# Engineering an antibody Fv against RsfS

The antibody Fv covered a surface of the ribosomal silencing factor RsfS, from Mesoaciditogaceae, where aspartate-rich loops bordered a patch of aromatic and aliphatic side chains.

Target sequence: MSTLRKICDEILKEEDPNLVLLKMKGLSYLTDYFVIVTANSNVNMRSIRDRILEILKAANHHVIFYDKGDDHDWMIIDAGEMVIHIFTKQAREFYDIESLWSDTDRLDPKEV

Starting Fv: VH: EVQLQQSGTVLARPGASVKMSCEASGYTYKSLIIHWVKQRPGQGLEWIGAINHRRGLTSYIQKFKGKAKLTAVTSTTSVYMELSSLTNEDSAVYYCTLLNPLVDLHYWGQGTLVTVSA VL: EIVLTQSPVTLSVTPGDSVSLSCRASRDVSIYLHWFQQTSHESPRLLIKYISTLDSGIPSRFSGSGSGTDFTLSINSVETEDFGMYFCQQTQDIIVTFGGGTKLEIK

A model of the two together, with the target as the first chain:
Amino acid sequence: MSTLRKICDEILKEEDPNLVLLKMKGLSYLTDYFVIVTANSNVNMRSIRDRILEILKAANHHVIFYDKGDDHDWMIIDAGEMVIHIFTKQAREFYDIESLWSDTDRLDPKEV
Amino acid sequence: EVQLQQSGTVLARPGASVKMSCEASGYTYKSLIIHWVKQRPGQGLEWIGAINHRRGLTSYIQKFKGKAKLTAVTSTTSVYMELSSLTNEDSAVYYCTLLNPLVDLHYWGQGTLVTVSA
Amino acid sequence: EIVLTQSPVTLSVTPGDSVSLSCRASRDVSIYLHWFQQTSHESPRLLIKYISTLDSGIPSRFSGSGSGTDFTLSINSVETEDFGMYFCQQTQDIIVTFGGGTKLEIK
């Protein structure tokens, strides 16, 4: 099971995560995948972040950068080949990130 | 090149309302987020609020809730700000900015001068 | 709301001096801290984005550093065109805030 699949499976344990997985196009992108998830609170956001970080650590997958703070509207984990975006519902709706990348392929999280 | 064009100078009396516009050109993204910033003469920058043009969703800093109202016309790139119950404290330059930290966008309009006097 | 506190309020220097301007956030803003210059009655000009990245066309005498809640704008060898107002901005939240500004003036 791929590291990406394990991350998606962990996220899918959440109540209503609104998980979206995008395959990024072209060699000009810094990453191959965006993983987009909604957290229901800041505590939940940090919990999702930390669980994903543990999966990456267990796989010996390098993390370039991640948000360490507490009261964010969103957090990122930059793992190079994938970038995980964790949003509050309000921030996800406001920034409309999926519309910025509407030309990308949406993948089924259960088939990676 | 992206440009933000704002409506012209407004002279208003205390208690009135004013509505100003901001129109984006040269912009190709589907999501347009316009922010509004106030600057009184010789003073700093105060963020008022922002609107996602496509979604009509707004956010305001607490100070400006009930003072400012942001709207958009989805068939164009136009965004509007209405200021109500004007006082001398509302005399300022008002900037619109196109700002999205997720895609490295920072563009400013030329500003709209509002003068409130009896 | 994230409060950004800039210091000093005013900084008086002679052209050729090197200076540092401080911006402190009331809570973590990650990488979403930016610096603007306003030297006239025109719109502010973006200098530095995401803590340390110079915007296109900005001279290399400007630099940014910091992390978390403490950030610095540095100007190596101030030129006469640099005198004016400098503002920090955070975009970590949907609600954006600015610092109160630092006035850089000729001594």

All structures were computed, and all binding outcomes were predicted from them rather than measured. Binder residues are marked HC (heavy chain) or LC (light chain), unmarked residues belong to the target, and numbering is sequential along each chain. Each mutant was made from the best design so far, called the parent sequence, which was replaced only when predicted binding improved.

## 1. HC Asn100Phe and LC Ile31Val

HC Asn100, in CDR-H3, grazed Tyr95 and Leu100, while LC Ile31, in CDR-L1, rested on Phe65. On this prediction, the mutations made binding about the same. The phenylalanine reached Ile97 and Leu100 and the valine kept Phe65, but HC Pro101 lost Trp74 and Tyr95, perhaps cancelling the gain.

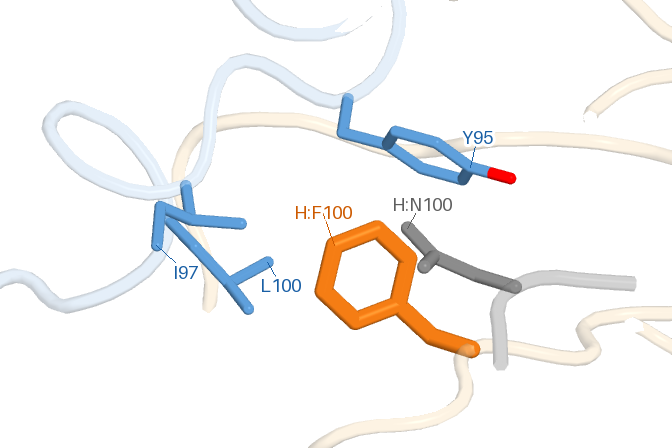
HC Asn100Phe is shown with the old side chain gray, the new one orange, and target Tyr95, Ile97 and Leu100 blue. Here and below, any dashes link polar atoms that lie close in one sampled model; the text follows the consensus of the predictions, so the two can differ.

## 2. HC Ile51Asn

HC Ile51, in CDR-H2, only brushed Phe94. Of the parent sequence and the mutant, neither was the better predicted binder. The asparagine made no steady contact, and HC Arg54 lost its hydrogen bond to Ser99, suggesting that both interactions were dispensable.

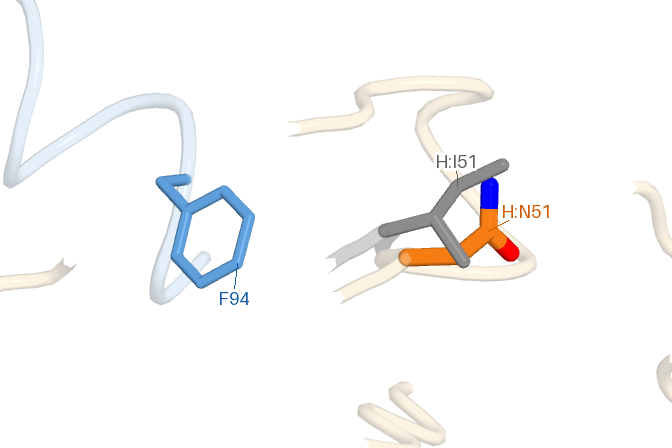
HC Ile51Asn is shown beside target Phe94.

## 3. HC Leu57Phe and LC Ile94Tyr

HC Leu57, in CDR-H2, lay against Glu93 and Phe94. LC Ile94, in CDR-L3, contacted Gln90, Ala91, Phe94 and Tyr95, and its backbone bonded to Asp73. The mutant showed a loss in predicted affinity.

The tyrosine hydrogen-bonded to Gln90 but lost the backbone bond, and the phenylalanine kept only Glu93. Aromatic rings may have fitted this helical surface poorly, although neither was tested alone.

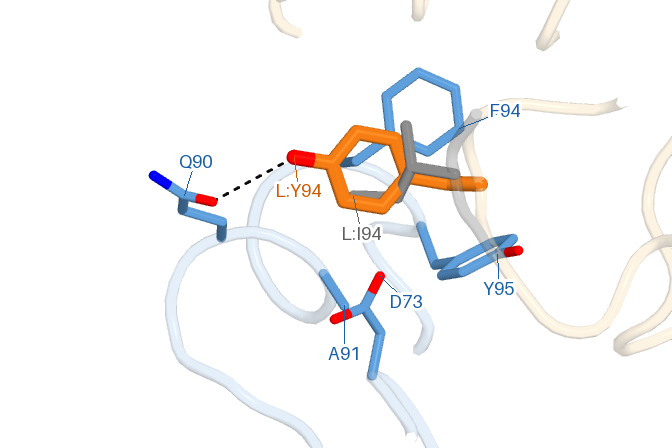
LC Ile94Tyr is shown with target Asp73, Gln90, Ala91, Phe94 and Tyr95.

## 4. HC Lys30Ser and HC Arg54His

HC Lys30, in CDR-H1, skimmed Ser99 and Ser102, while HC Arg54, in CDR-H2, formed a salt bridge with Asp96 and a hydrogen bond to Ser99. Predicted binding held steady. The histidine scarcely reached Asp96, but the serine bonded to the Ser99 backbone, possibly in compensation.

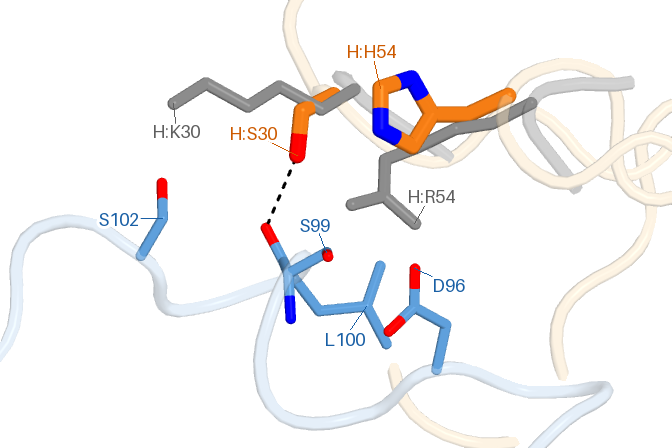
HC Lys30Ser and HC Arg54His are shown with target Asp96, Ser99, Leu100 and Ser102.

## 5. HC Ser31Ala and LC Gln92Phe

HC Ser31, in CDR-H1, touched Leu100, and LC Gln92, in CDR-L3, hydrogen-bonded to His72 and the Trp74 backbone. When introduced together, the mutations improved predicted binding, and both were carried forward.

The phenylalanine lay against His72 without those bonds, the alanine met Asp96, and HC Asn52 gained a hydrogen bond to Asp96. Ring packing or a better fit around Asp96 could have outweighed the lost bonds.

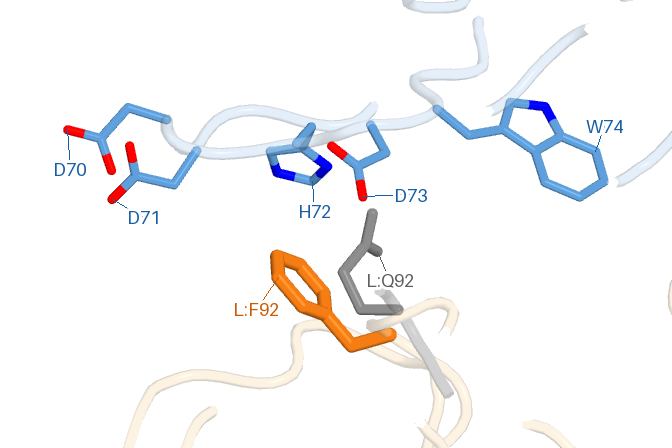
LC Gln92Phe is shown with target Asp70, Asp71, His72, Asp73 and Trp74.

## 6. HC Ser59Ala and LC Ile31Pro

HC Ser59, in CDR-H2, now contacted Phe94, and LC Ile31 still rested on Phe65. On this prediction, the pair made binding stronger, and the mutant became the parent sequence.

The proline kept Phe65, while the alanine only grazed Phe94. The LC Ile94 backbone gained a hydrogen bond to Tyr95, and LC Asp93 no longer sat near the like-charged Asp73. Proline restricts the backbone and may have helped position the light-chain loops, but its contribution was not isolated.

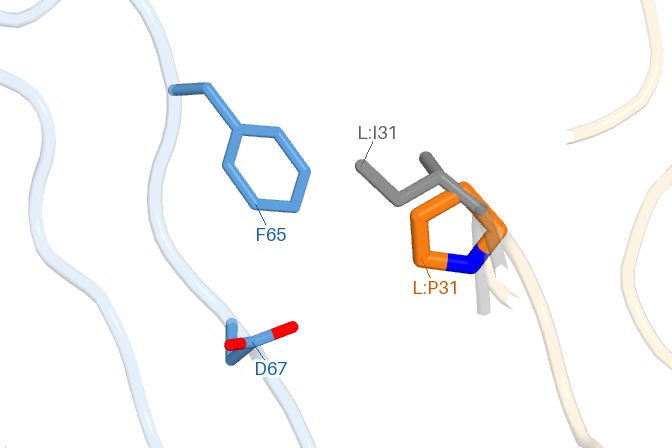
LC Ile31Pro is shown with target Phe65 and Asp67.

## 7. HC Gly56Arg and HC Ala59Ser

In CDR-H2, HC Gly56 had no steady contact and HC Ala59 brushed Phe94. The mutant showed essentially no change in predicted affinity. The arginine found no partner and the restored serine remained marginal, suggesting that neither position contributed much.

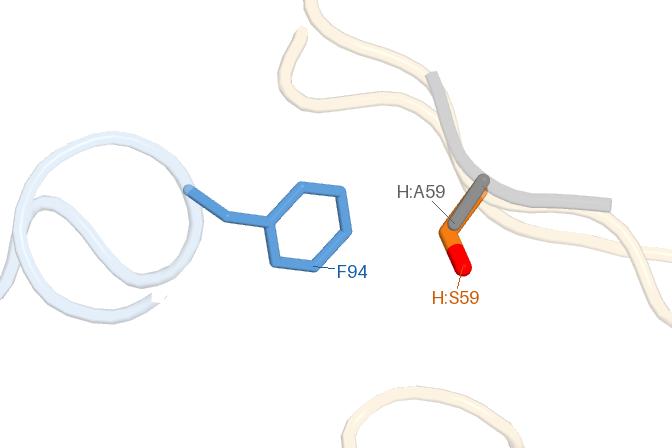
HC Ala59Ser is shown beside target Phe94.

## 8. HC Arg55Lys and HC Val103Trp

HC Arg55, in CDR-H2, contacted Glu93 and formed a salt bridge with Asp96, while HC Val103, in CDR-H3, touched Leu27. Modelled binding stayed level. Lysine preserved the salt bridge, and tryptophan reached Tyr29, Leu100 and Trp101. Packing lost by HC Arg54 and HC Leu102 may have offset the new contacts.

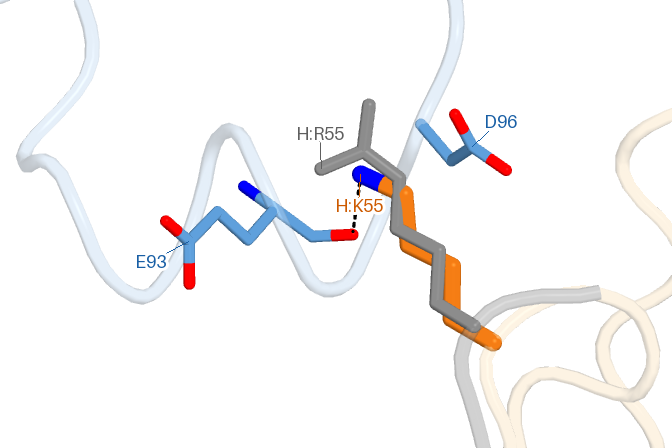
HC Arg55Lys is shown with target Glu93 and Asp96.

## 9. HC Asn52Arg

HC Asn52, in CDR-H2, hydrogen-bonded to Asp96 and the Phe94 backbone. When introduced into the parent sequence, the mutation severely impaired predicted binding.

Arginine formed a salt bridge with Asp96 and bonded to Ser99, but gave up the Phe94 bond. HC Ala31, HC Arg54 and HC Arg55 all lost packing against Asp96. The long cation probably crowded a site already served by two arginines, where the compact amide had fitted.

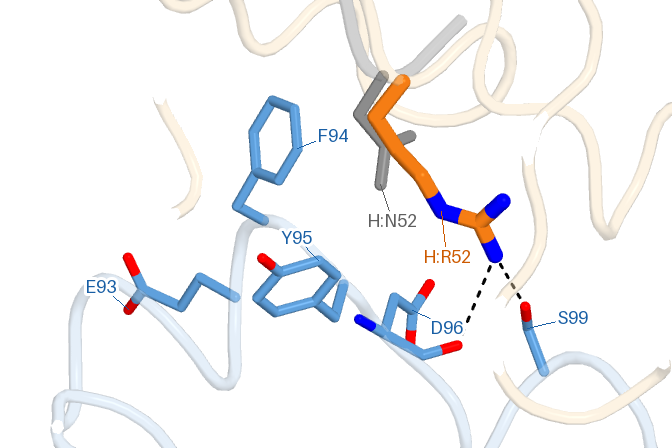
HC Asn52Arg is shown with target Glu93, Phe94, Tyr95, Asp96 and Ser99.

## 10. HC Thr58Ala and LC Tyr32Trp

HC Thr58, in CDR-H2, skimmed Phe94, while LC Tyr32, in CDR-L1, lay against Asp67 and hydrogen-bonded to it. Of the two designs, the parent sequence was by far the better predicted binder.

The alanine remained peripheral, but the tryptophan left Asp67 for Ile76, and HC Arg55 lost its salt bridge. Removal of the tyrosine, whose hydroxyl suits a carboxylate, seemed the likelier cause.

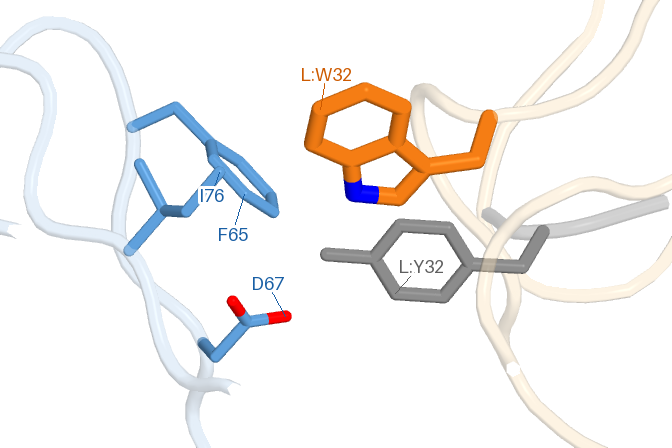
LC Tyr32Trp is shown with target Phe65, Asp67 and Ile76.

## 11. HC Asn100Gln

HC Asn100 scarcely reached Leu100. On this prediction, glutamine made binding stronger, and it was carried forward.

Longer by one methylene, it packed against Leu100. In CDR-H1, HC Tyr29 met Trp101, and HC Lys30 and HC Ala31 formed backbone-to-backbone hydrogen bonds with Leu100 and Ser99, respectively. Phenylalanine had also reached Leu100 in mutant 1 without a net gain, so this settling of the neighboring loop may have been what mattered.

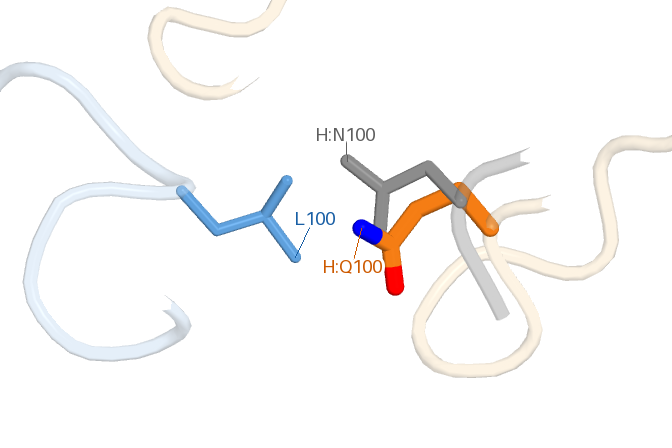
HC Asn100Gln is shown beside target Leu100.

## 12. HC Ala50Gly

HC Ala50, in CDR-H2, grazed Phe94. Neither the mutant nor the parent sequence was predicted to bind better. Glycine stayed at the edge of Phe94, and although HC Leu102 lost Trp74, the methyl group appeared dispensable.

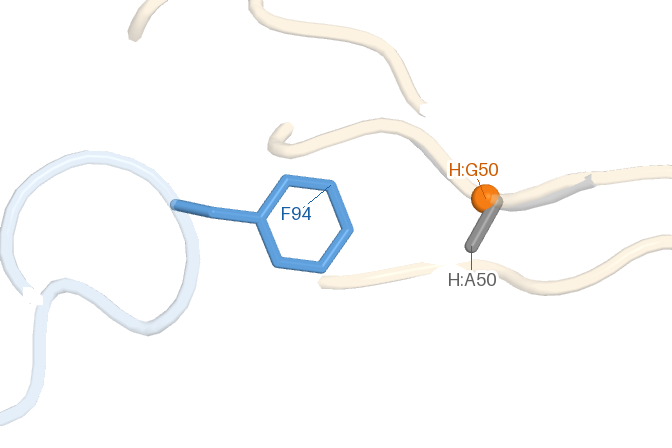
HC Ala50Gly is shown beside target Phe94.

## 13. HC Gln100Asn and LC Phe92Gln

HC Gln100 rested on Leu100, and LC Phe92 on Asp71 and His72. Reverting both brought a large loss in predicted affinity. The asparagine barely reached Leu100, the glutamine kept only His72, and HC Ala31 lost its backbone bond to Ser99. The result agreed with the earlier gains but could not apportion the loss.

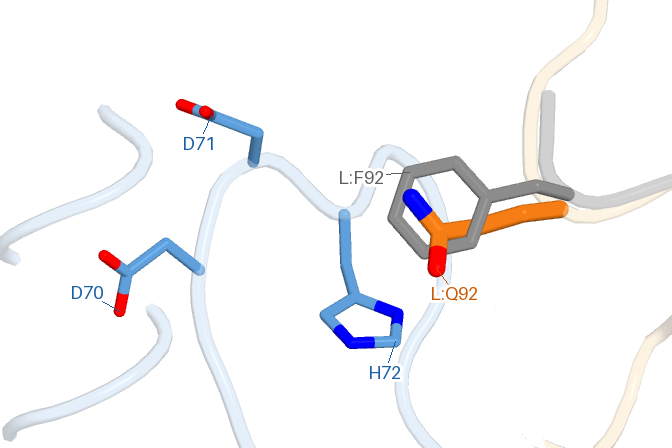
LC Phe92Gln is shown with target Asp70, Asp71 and His72.

## 14. HC Ala31Ser and LC Tyr32Phe

HC Ala31 contacted Asp96 and Leu100 and bonded to the Ser99 backbone, while LC Tyr32 bonded to Asp67. Predicted binding deteriorated sharply.

The serine kept the packing but lost the backbone bond, and CDR-H2 lost contacts with Glu93 and Asp96. Phenylalanine, lacking a hydroxyl, only brushed Asp67. As in mutant 10, loss of the Asp67 bond was a plausible cause.

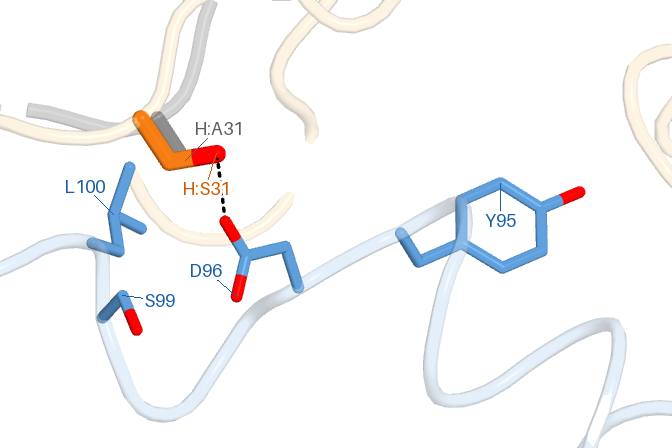
HC Ala31Ser is shown with target Tyr95, Asp96, Ser99 and Leu100.

## 15. HC Ile51Leu and LC Asp93Arg

HC Ile51 lightly touched Phe94, and LC Asp93, in CDR-L3, skimmed Asp73 and Tyr95. When introduced together, the mutations had no appreciable effect on predicted binding. The leucine stayed marginal, while the arginine contacted Asp73 and bonded to the Asp71 backbone. These contacts did not explain why reversing the charge brought no gain.

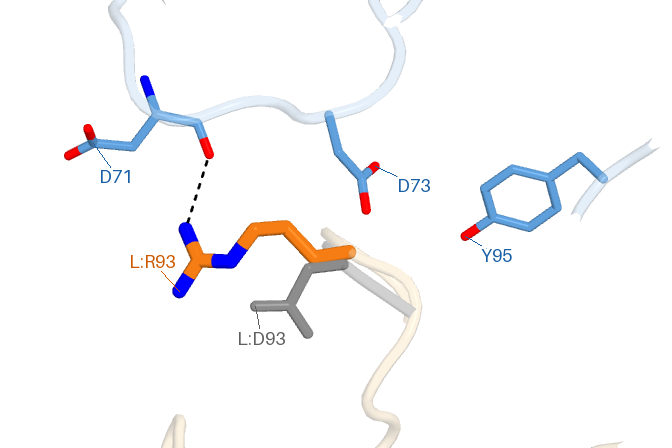
LC Asp93Arg is shown with target Asp71, Asp73 and Tyr95.

## 16. HC Ala31Ser and LC Asp93Asn

HC Ala31 engaged Asp96, Ser99 and Leu100, and LC Asp93 grazed Asp73 and Tyr95. On this prediction, the pair left binding about the same.

The serine touched Leu100 and bonded to the Tyr95 backbone, and the asparagine bonded to the backbones of Asp71 and Asp73. CDR-H2 lost the same contacts as in mutant 14. This pointed to LC Tyr32Phe as the main liability there, although the asparagine might have compensated here.

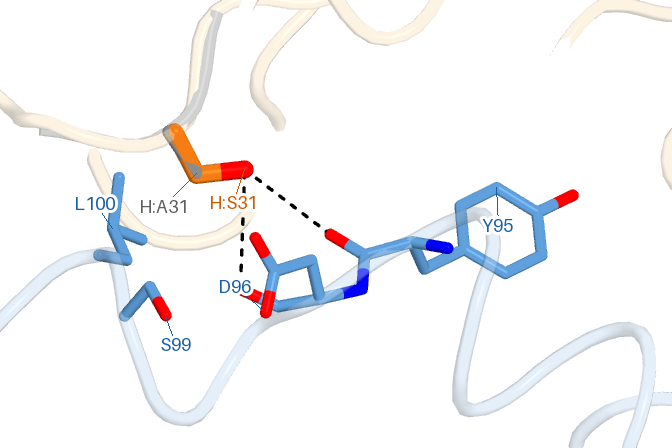
HC Ala31Ser is shown with target Tyr95, Asp96, Ser99 and Leu100.

## What the target favored

Mutant 11 was the best design overall and was predicted to bind far better than the starting Fv, with a confidently modelled interface. It carried HC Ser31Ala, HC Ser59Ala, HC Asn100Gln, LC Ile31Pro and LC Gln92Phe.

Final Fv: VH: EVQLQQSGTVLARPGASVKMSCEASGYTYKALIIHWVKQRPGQGLEWIGAINHRRGLTAYIQKFKGKAKLTAVTSTTSVYMELSSLTNEDSAVYYCTLLQPLVDLHYWGQGTLVTVSA VL: EIVLTQSPVTLSVTPGDSVSLSCRASRDVSPYLHWFQQTSHESPRLLIKYISTLDSGIPSRFSGSGSGTDFTLSINSVETEDFGMYFCQQTFDIIVTFGGGTKLEIK

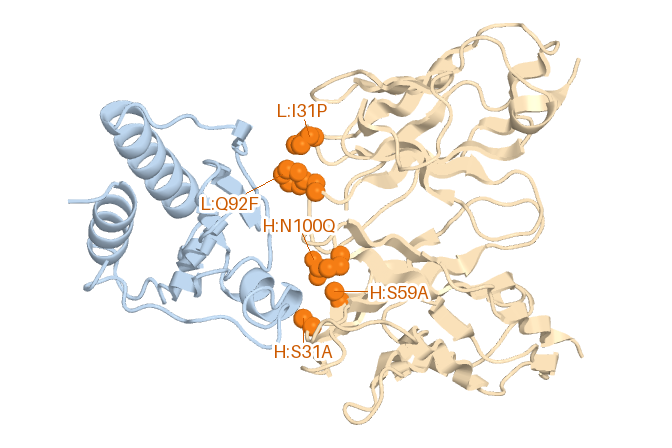
The final complex is shown with the target pale blue, the binder pale orange, and side chains that differ from the start as orange spheres.

The predictions favored polar groups of the proper reach: a compact amide at HC Asn52 for Asp96 and the Phe94 backbone, a longer amide at HC Gln100 against Leu100, and probably the hydroxyl of LC Tyr32 for Asp67. HC Arg54 and HC Arg55 supplied positive charge near Asp96, though paired mutants tolerated histidine and lysine there, respectively.

The favored packing used aliphatic side chains, with HC Ile33, HC Leu57 and LC Ile94 around Phe94, and HC Leu102 among Phe34, Trp74, Ile97 and Leu100. A ring at LC Phe92, a rigid LC Pro31 and a small HC Ala31 each belonged to a favorable pair.

The predictions argued against arginine in place of HC Asn52, replacing LC Tyr32, or making HC Leu57 and LC Ile94 aromatic together. Although the site was acidic, added positive charge brought no predicted gain.